# Fitting a minibinder to dTDP-4-dehydrorhamnose 3,5-epimerase

The surface this binder covers is a stretch of strands and loops beside a short helix, with nonpolar side chains lying among charged ones. It belongs to dTDP-4-dehydrorhamnose 3,5-epimerase from Gammaproteobacteria. All structures and binding effects described here come from computation, and none has been measured.

Target sequence: MQLKCDEKPIKGVVEILSPRLGDARGSFSRWFCAEQLCPHIENLSFRQMNHSENFLKGTVRGLHYQLGPQREYKIVRCIRGIVSDVVVDLRKTSDTFLQHTTVVLCAAKNNALIIPPGCAHGFQVLEHDSQLLYLHTADYLPNYEGGVHPNDPKLNIQWPLPITEISVRDNGLPKLPGYFKGLSL

Starting 94-residue minibinder: MGLKDFKDFRDFKNFKGSKGERKKIRKAYRLLFEAFQALSEEEYREYMRYFKIVIKEGEKFEDDEDIRHDLEIAKILMEQEKESYERQKKKKKQ

Predicted starting complex, target first:
């Protein structure tokens, strides 16, 4: 069962397409294969798996990243419902610095997204009760967390729906200064 | 109604707005979300054609909130599939 990896314009951002083998009883699909994914994830070793429940359509979460001694890759999969996932390139030396890409993650599509270190992640809930599964290559290191406001005018992210909910924490995230020079990895 | 192969989309024309047709279009959207991956240029063109048909027929049910929702998602997915296919096509020609 072959995963299809579609490299996005931001280097290191990769969409994973998981075929679903099904019959009248249900289906089987492969969400992870170390051999097929190791070309896209340096030092592939997951340290955490997290589950996100999002009840209200239009909710925005993010934009978040984590620095520190552990270089964090994420794999994000929508296991129920539909979200619009946004990845922002904050890497100082990247050819796509300050660009963003949007990928719809959909349980029916059975896709996932690899997000490399130095990129910020966020999403908008497009369907009530959407759920995401996260695999992380780093421990949770709260002292190394960072973020950018989801409505930052320099990024100019076009969220598909009106925003219905943002947490107090996320609404307090900073907007990029005019002289933002990027993240060093 | 099922999308066993893409033949079910051919019967998806000239809807009049009946309750049965509303269920059929809802299923068509959800199956289209599953069957999005083009393996060849011919399949890509058929996927894009079926996206356009389902979007066009779905606009006839604008009074249905669930269909309007699926319609907007289908538009987003269609554009993302176009971008992905064109990028992969350029890589193969290089």
């Amino acid at each position: 069962m072959q995963l299809k990896c579609d490299e996005k314009p931001i280097k290191g951002v990769v969409e994973i397409l998981s075929p679903r083998l099904g019959d009248a009883r249900g289906s089987f699909s492969r969400w992870f294969c170390a051999e097929q994914l190791c070309p896209h994830i340096e030092n592939l070793s997951f340290r955490q798996m997290n589950h996100s429940e999002n009840f209200l359509k239009g909710t925005v979460r993010g934009l978040h990243y984590q620095l520190g001694p552990q270089r964090e890759y994420k794999i994000v999969r929508c296991i129920r419902g539909i979200v619009s996932d946004v990845v922002v390139d904050l890497r100082k030396t990247s050819d796509t610095f300050l660009q963003h890409t949007t990928v719809v993650l959909c349980a029916a599509k059975n896709n996932a997204l690899i997000i490399p270190p130095g990129c910020a992640h966020g999403f908008q809930v497009l369907e009530h009760d959407s759920q995401l599964l996260y695999l992380h290559t780093a421990d949770y290191l709260p002292n190394y967390e960072g973020g950018v406001h989801p409505n930052d005018p320099k990024l100019n992210i076009q969220w598909p729906l009106p925003i219905t909910e943002i947490s107090v924490r996320d609404n307090g995230l900073p907007k990029l200064p005019g002289y933002f020079k990027g993240l060093s990895l | 109604m099922g999308l066993k192969d893409f033949k079910d989309f051919r019967d998806f024309k000239n809807f009049k707005g009946s309750k049965g047709e509303r269920k059929k279009i809802r299923k068509a959207y959800r199956l289209l979300f599953e069957a999005f991956q083009a393996l060849s240029e011919e399949e890509y063109r058929e996927y894009m054609r079926y996206f356009k048909i389902v979007i066009k027929e779905g606009e006839k049910f604008e009074d249905d909130e669930d269909i309007r929702h699926d319609l907007e998602i289908a538009k987003i997915l269609m554009e993302q599939e176009k971008e992905s296919y064109e990028r992969q096509k350029k890589k193969k020609k290089q």

The binder's fourth helix runs from target L126, past V104, to D6 and E7. Its second helix and the following loop meet target I82, A108, K109 and E127. Each design is made from the running best, initially this starting sequence.

## The fourth helix and the neighboring loop

Following F36I+E65W+L77V, the complex is predicted to be less stable. Beforehand, binder F36 rests against target K109 and L77 against target V104, while E65 has no steady partner. The smaller side chains at 36 and 77 may cover those surfaces less well, but the mutant cannot be placed reliably enough to tell.

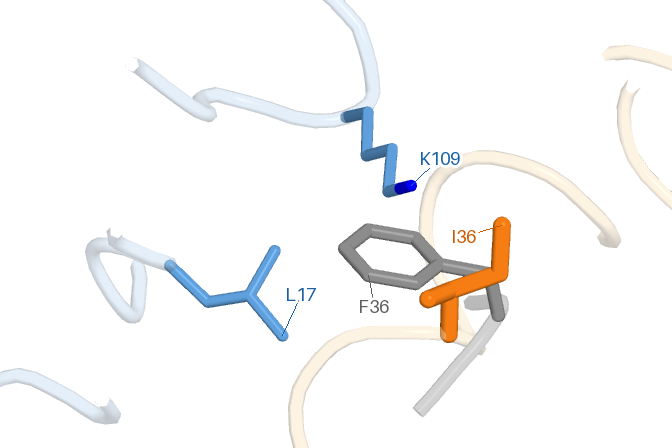
F36I near target L17 and K109, with the old side chain gray, the new one orange and target residues blue. These views use one predicted model apiece and draw its polar contacts as dashes; only those that persist from model to model count as bonds in the text.

Our model suggests that I76E+R87M+K91R hinders recognition of the target. Binder I76 originally lies against target V104 and P160, while R87 and K91 form salt bridges with target D6 and E7. The new arrangement is uncertain. Putting an acid on a nonpolar patch and removing the charge at 87 are both plausible costs.

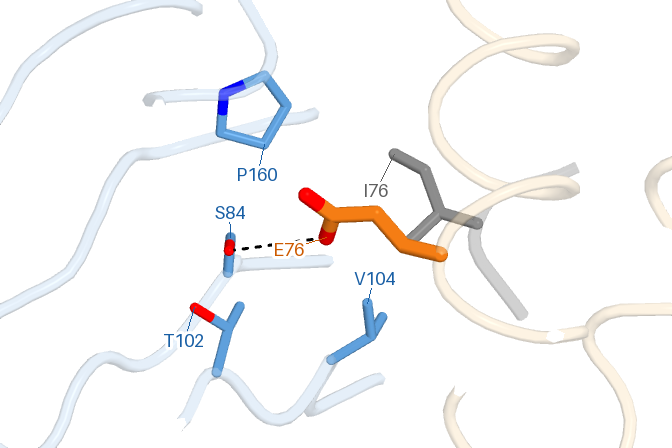
I76E with target S84, T102, V104 and P160.

Judged against the running best, Q80E+R87K confers diminished predicted binding. Binder Q80 starts out hydrogen-bonded to the backbone of target T102 and V104, and R87 engages target D6 and the E7 backbone. Lysine keeps the charge but may not reproduce arginine's spread of hydrogen bonds. With no dependable placement, neither mutation can be singled out.

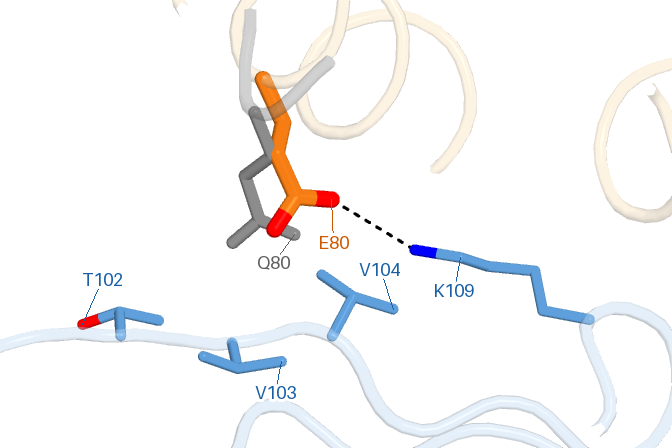
Q80E beside target T102, V103, V104 and K109.

The Q37L+H69N+Q80E variant is expected to bind the target better, and it becomes the running best. Binder Q37 only grazes target L17, whereas L37 packs against both L17 and K4. N69 gives up histidine's bond to the target L126 backbone. E80 loses the bond to target T102 but keeps that to V104, lying against V103 and V104.

Elsewhere, binder F33 gains a backbone hydrogen bond with target K109, and E65 a salt bridge with target K57. Leucine's added packing is a plausible contributor. Because Q80E now appears in both a gain and a loss, its own effect remains open.

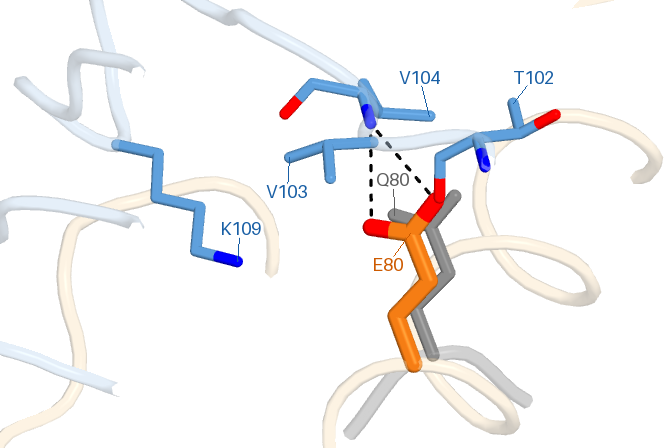
Q80E with target T102, V103, V104 and K109.

After L37I+E80H+Q88I, the modelled complex is far less stable, and its geometry is unresolved. The mutations replace binder L37 on target K4 and L17, E80 on target V103 and V104, and Q88, which just brushes target D6. Isoleucine's branching near the backbone or histidine's ring may fit poorly.

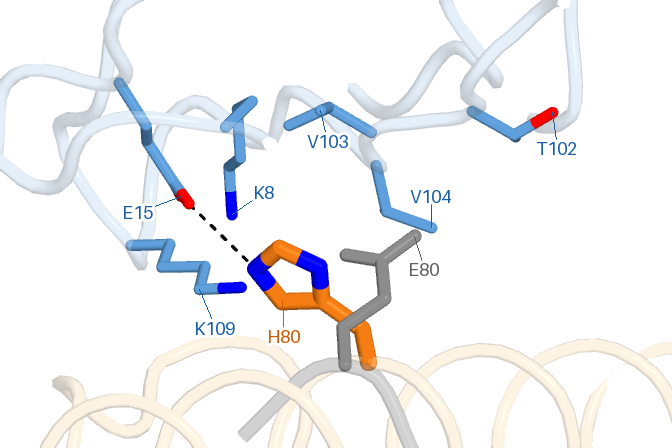
E80H amid target K8, E15, T102, V103, V104 and K109.

## The edges of the interface

Our model suggests that L39D+E72L+Q88R greatly enhances recognition, so these mutations are carried forward. Neither binder L39 nor E72 has a steady partner beforehand. Now D39 forms a salt bridge with target K4, and L72 lies against target L161. R88, like glutamine, only skims target D6.

Binder N69 also bonds to the target L126 backbone, while E81 loses its salt bridge to target K109. The gain probably reflects two idle positions acquiring chemistry that matches their neighbors: an acid beside a lysine, and a leucine beside a leucine.

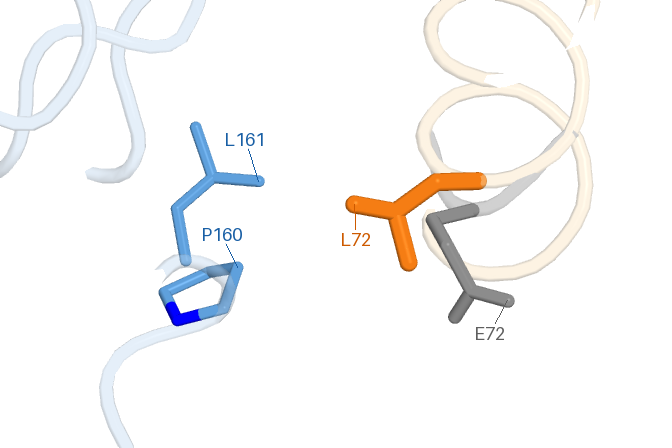
E72L beside target P160 and L161.

Compared with the running best, Y29A+E34F confers essentially no change in predicted binding and is not kept. Binder position 29 has no lasting target contact with either side chain, and F34 rests on target A108 as glutamate does. An alanine may offer too little surface to reward a ring.

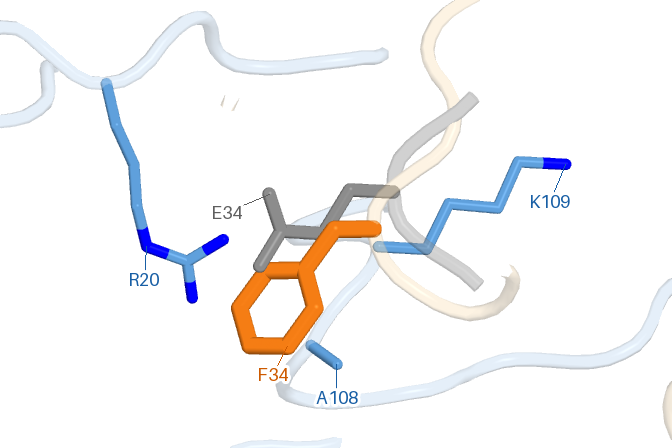
E34F near target R20, A108 and K109.

The E34R+F36G variant is predicted to be better able to bind, and it becomes the running best. Binder R34 stays on target A108 but brings a positive charge near target R20, which should be unfavorable. Position 36 makes only glancing contact before and after. Meanwhile, binder L37 gains packing against target C5, and R88 against target D6. Glycine may let the loop settle closer, though its effect is not isolated.

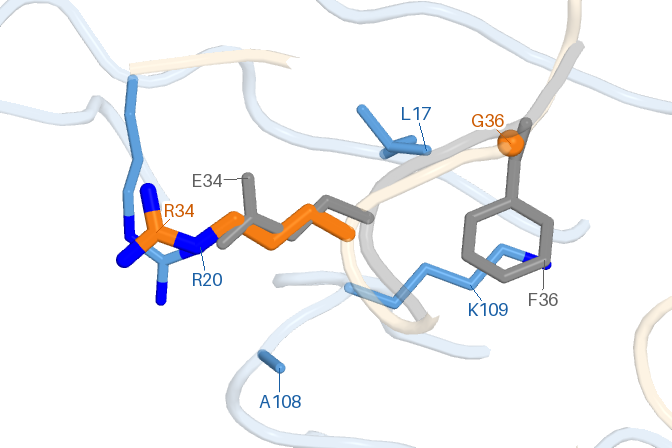
E34R+F36G with target L17, R20, A108 and K109.

With R88V+K91F, the computed complex is less stable. Binder R88 loses its packing against target D6 and K91 its salt bridge with target E7, and neither replacement finds a partner. Binder L37 also slips off target C5. This acidic edge seems to prefer long, basic side chains to nonpolar ones.

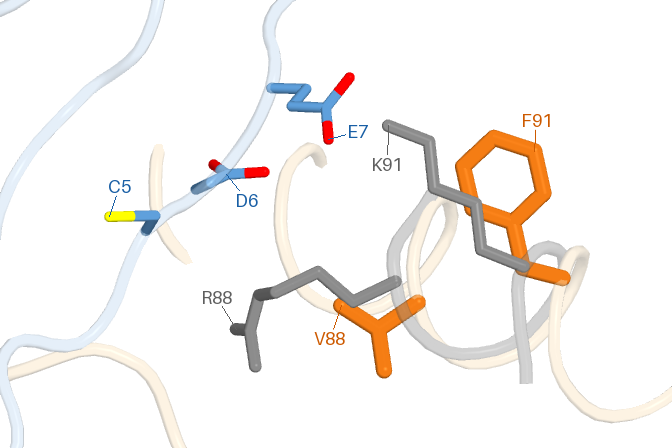
R88V+K91F beside target C5, D6 and E7.

Our model suggests that R34D+E43R+E80K severely hinders recognition. Binder D34 leaves target A108, and R43 loses glutamate's faint contact with target K4. K80 trades target V103 and V104 for packing and a hydrogen bond at T102. Backbone bonds from binder F33 and L37 also disappear, so the charge reversals may disturb how the whole binder sits.

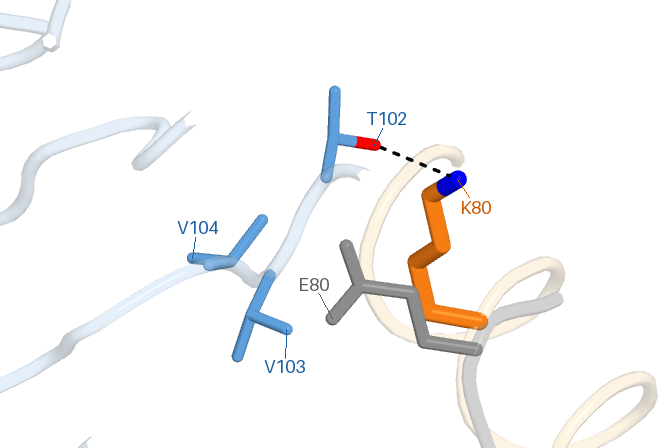
E80K with target T102, V103 and V104.

## The nonpolar center and its borders

Against the running best, F33R+D39P+N69A confers diminished predicted binding. Binder R33 keeps contact with target C106 and K109 and gains a salt bridge with E127, but lacks phenylalanine's packing against I82. P39 loses the salt bridge to target K4, and A69 the bond to target L126. The new charge pair apparently cannot repay these losses.

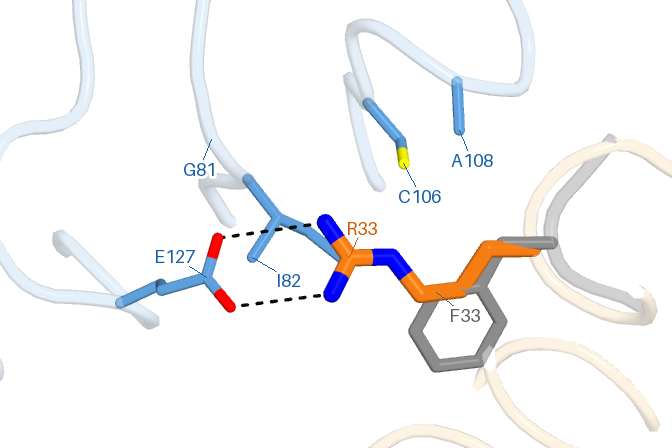
F33R among target G81, I82, C106, A108 and E127.

The F33R+L37V+D39P variant is expected to be far less able to bind. Binder R33 again trades target I82 for E127, this time as binder R30 loses its own bridge there, and P39 leaves target K4. Where binder L37 spans target K4, C5, D6 and L17, V37 reaches only L17. Comparison with the previous design suggests that leucine's length matters, although position 69 differs too.

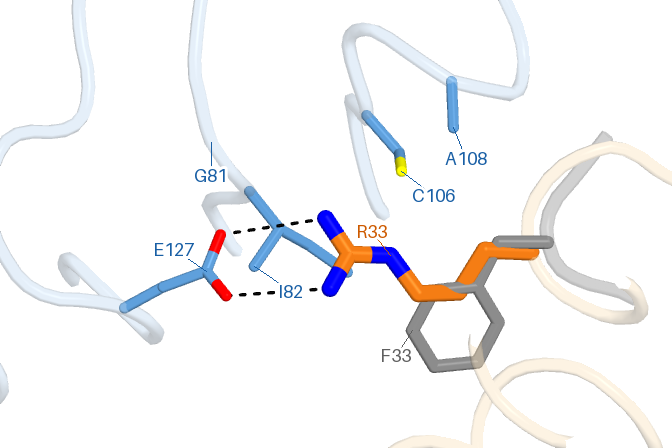
F33R with target I82, C106, A108 and E127.

Following R34Q+I76W+R87Y, the predicted complex is far less stable. Binder Q34 stays on target A108. W76 keeps target V104 and P160 while adding target S84, T102 and a bond to the Q158 backbone. Y87 lies against target K8 and P9 without arginine's bonds to D6 and E7. Binder F33 and L37 lose backbone bonds, suggesting a shifted fit. Extra contacts at one site need not improve the whole.

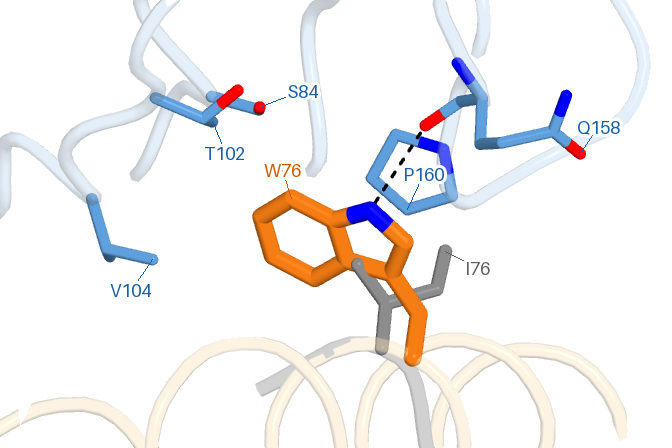
I76W near target S84, T102, V104, Q158 and P160, with the old binder laid onto the new pose.

Our model suggests that D39P+S84G+R87K weakens recognition. Binder P39 gives up the salt bridge with target K4, and G84 lacks the hydroxyl that bonds to target D6. K87 merely brushes target P9, losing D6 and E7. Binder R88 picks up a salt bridge with target D6, but this seems an incomplete substitute.

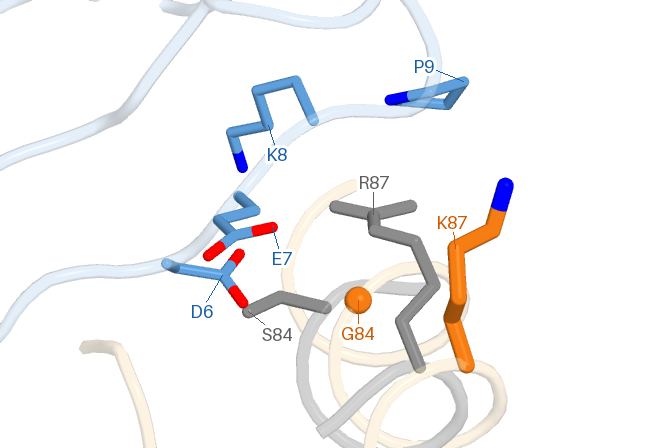
S84G+R87K beside target D6, E7, K8 and P9.

Judged against the running best, F33L+R34D+L72F confers greatly diminished binding in the model. Binder L33 sits on target A108, abandoning I82, C106 and the K109 backbone, while F72 retains target P160 and L161. D34 turns repulsion from target R20 into a salt bridge, but binder R30 loses its bridge to target E127 and L37 loosens. Losing the ring at 33 may outweigh the better charge match.

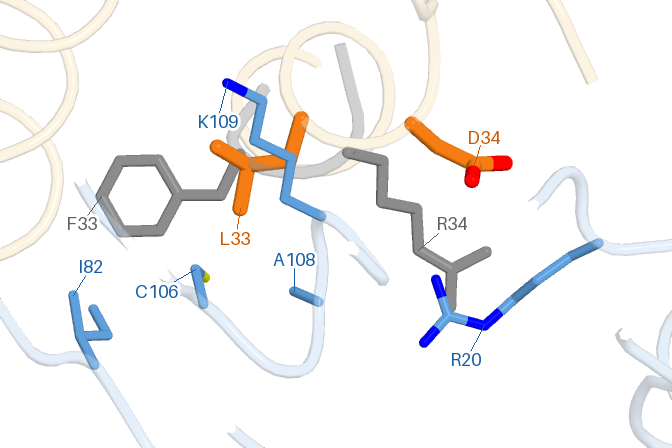
F33L+R34D with target R20, I82, C106, A108 and K109.

## Around target E127 and K4

The M1Q+R26A+R88H variant is predicted to be less able to bind. Binder position 1, previously unengaged, only grazes target R20. A26 loses a faint contact with target E127, and H88 loses arginine's packing against target D6. Binder R10 replaces R30 as the partner of target E127, and F33 exchanges its backbone bond to target K109 for packing on A108 and K109. These scattered changes reveal no single cause.

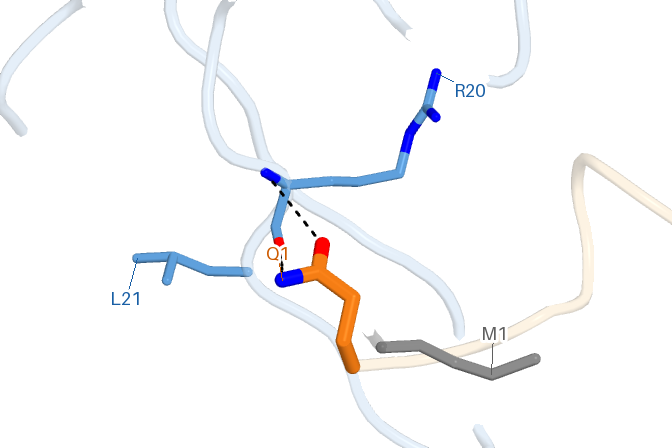
M1Q near target R20 and L21.

After R30I+A35M+D39R, the modelled complex is far less stable. Binder I30 cannot keep the salt bridge with target E127, and M35, like alanine, hardly meets target K109. R39 still lies against target K4, but attraction becomes repulsion. Losing charge pairing on both sides of the interface is a likely explanation.

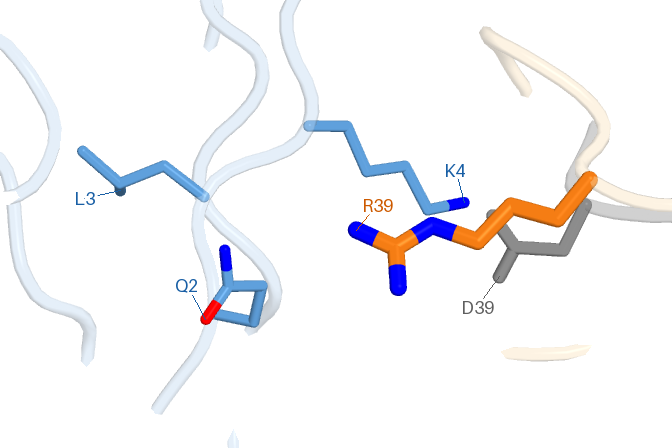
D39R beside target Q2, L3 and K4.

Our model suggests that A35E+E43K+I73L hinders recognition. Binder position 35 still only skims target K109, K43 loses a light contact with target K4, and L73 covers target I82 and L126 as isoleucine does. These local changes explain little. The cost may be indirect, since target K4 loses its salt bridge with binder D39 and its hydrogen bond with the L37 backbone.

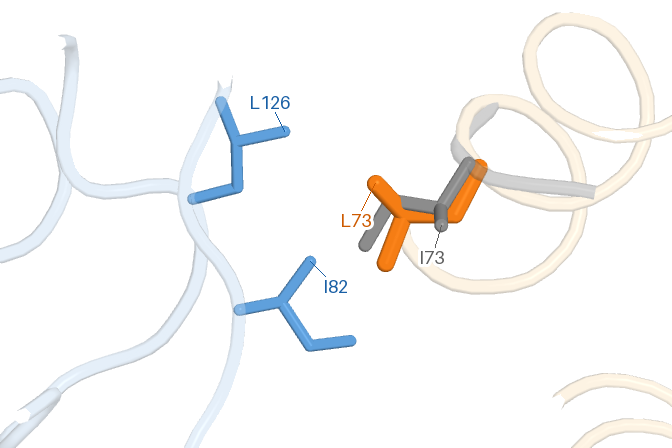
I73L against target I82 and L126.

## The whole interface

The best design overall carries E34R+F36G+Q37L+L39D+H69N+E72L+Q80E+Q88R. It is predicted to bind far better than the start, with a confidently modelled interface.

Final sequence: MGLKDFKDFRDFKNFKGSKGERKKIRKAYRLLFRAGLADSEEEYREYMRYFKIVIKEGEKFEDDEDIRNDLLIAKILMEEEKESYERRKKKKKQ

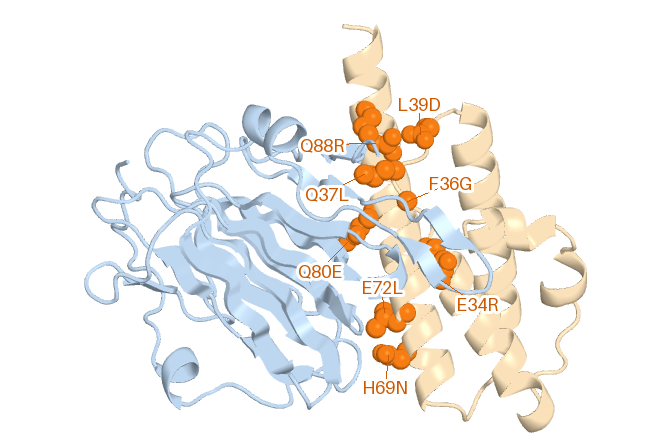
The final complex, with the target pale blue, the binder pale orange and side chains that differ from the start as orange spheres.

Since mutations arrive in groups, the preferences at each position are inferences. The predictions favor nonpolar coverage of the center: binder F33 on target I82 and C106, I73 on target I82 and L126, I76 and L77 on target V104, and L72 on target P160 and L161. Beside these, binder E80 follows target V103 and V104. In the binder's loop, they favor a flexible G36 next to a leucine at 37 that reaches target K4 through D6 and L17.

Around that center, they favor complementary polar groups. Acids at binder 39 and 65 face target K4 and K57, an arginine at 30 faces target E127, and N69 bonds to the target L126 backbone. Binder S84, R87, R88 and K91 meet the acidic edge at target D6 and E7.

They disfavor designs that shorten binder L37, replace F33 or R87, remove the acid at 39, or put a charge or a bulky ring at 76. Above all, they weigh against gaining a local contact at the expense of the packing and backbone bonds of binder F33 and L37.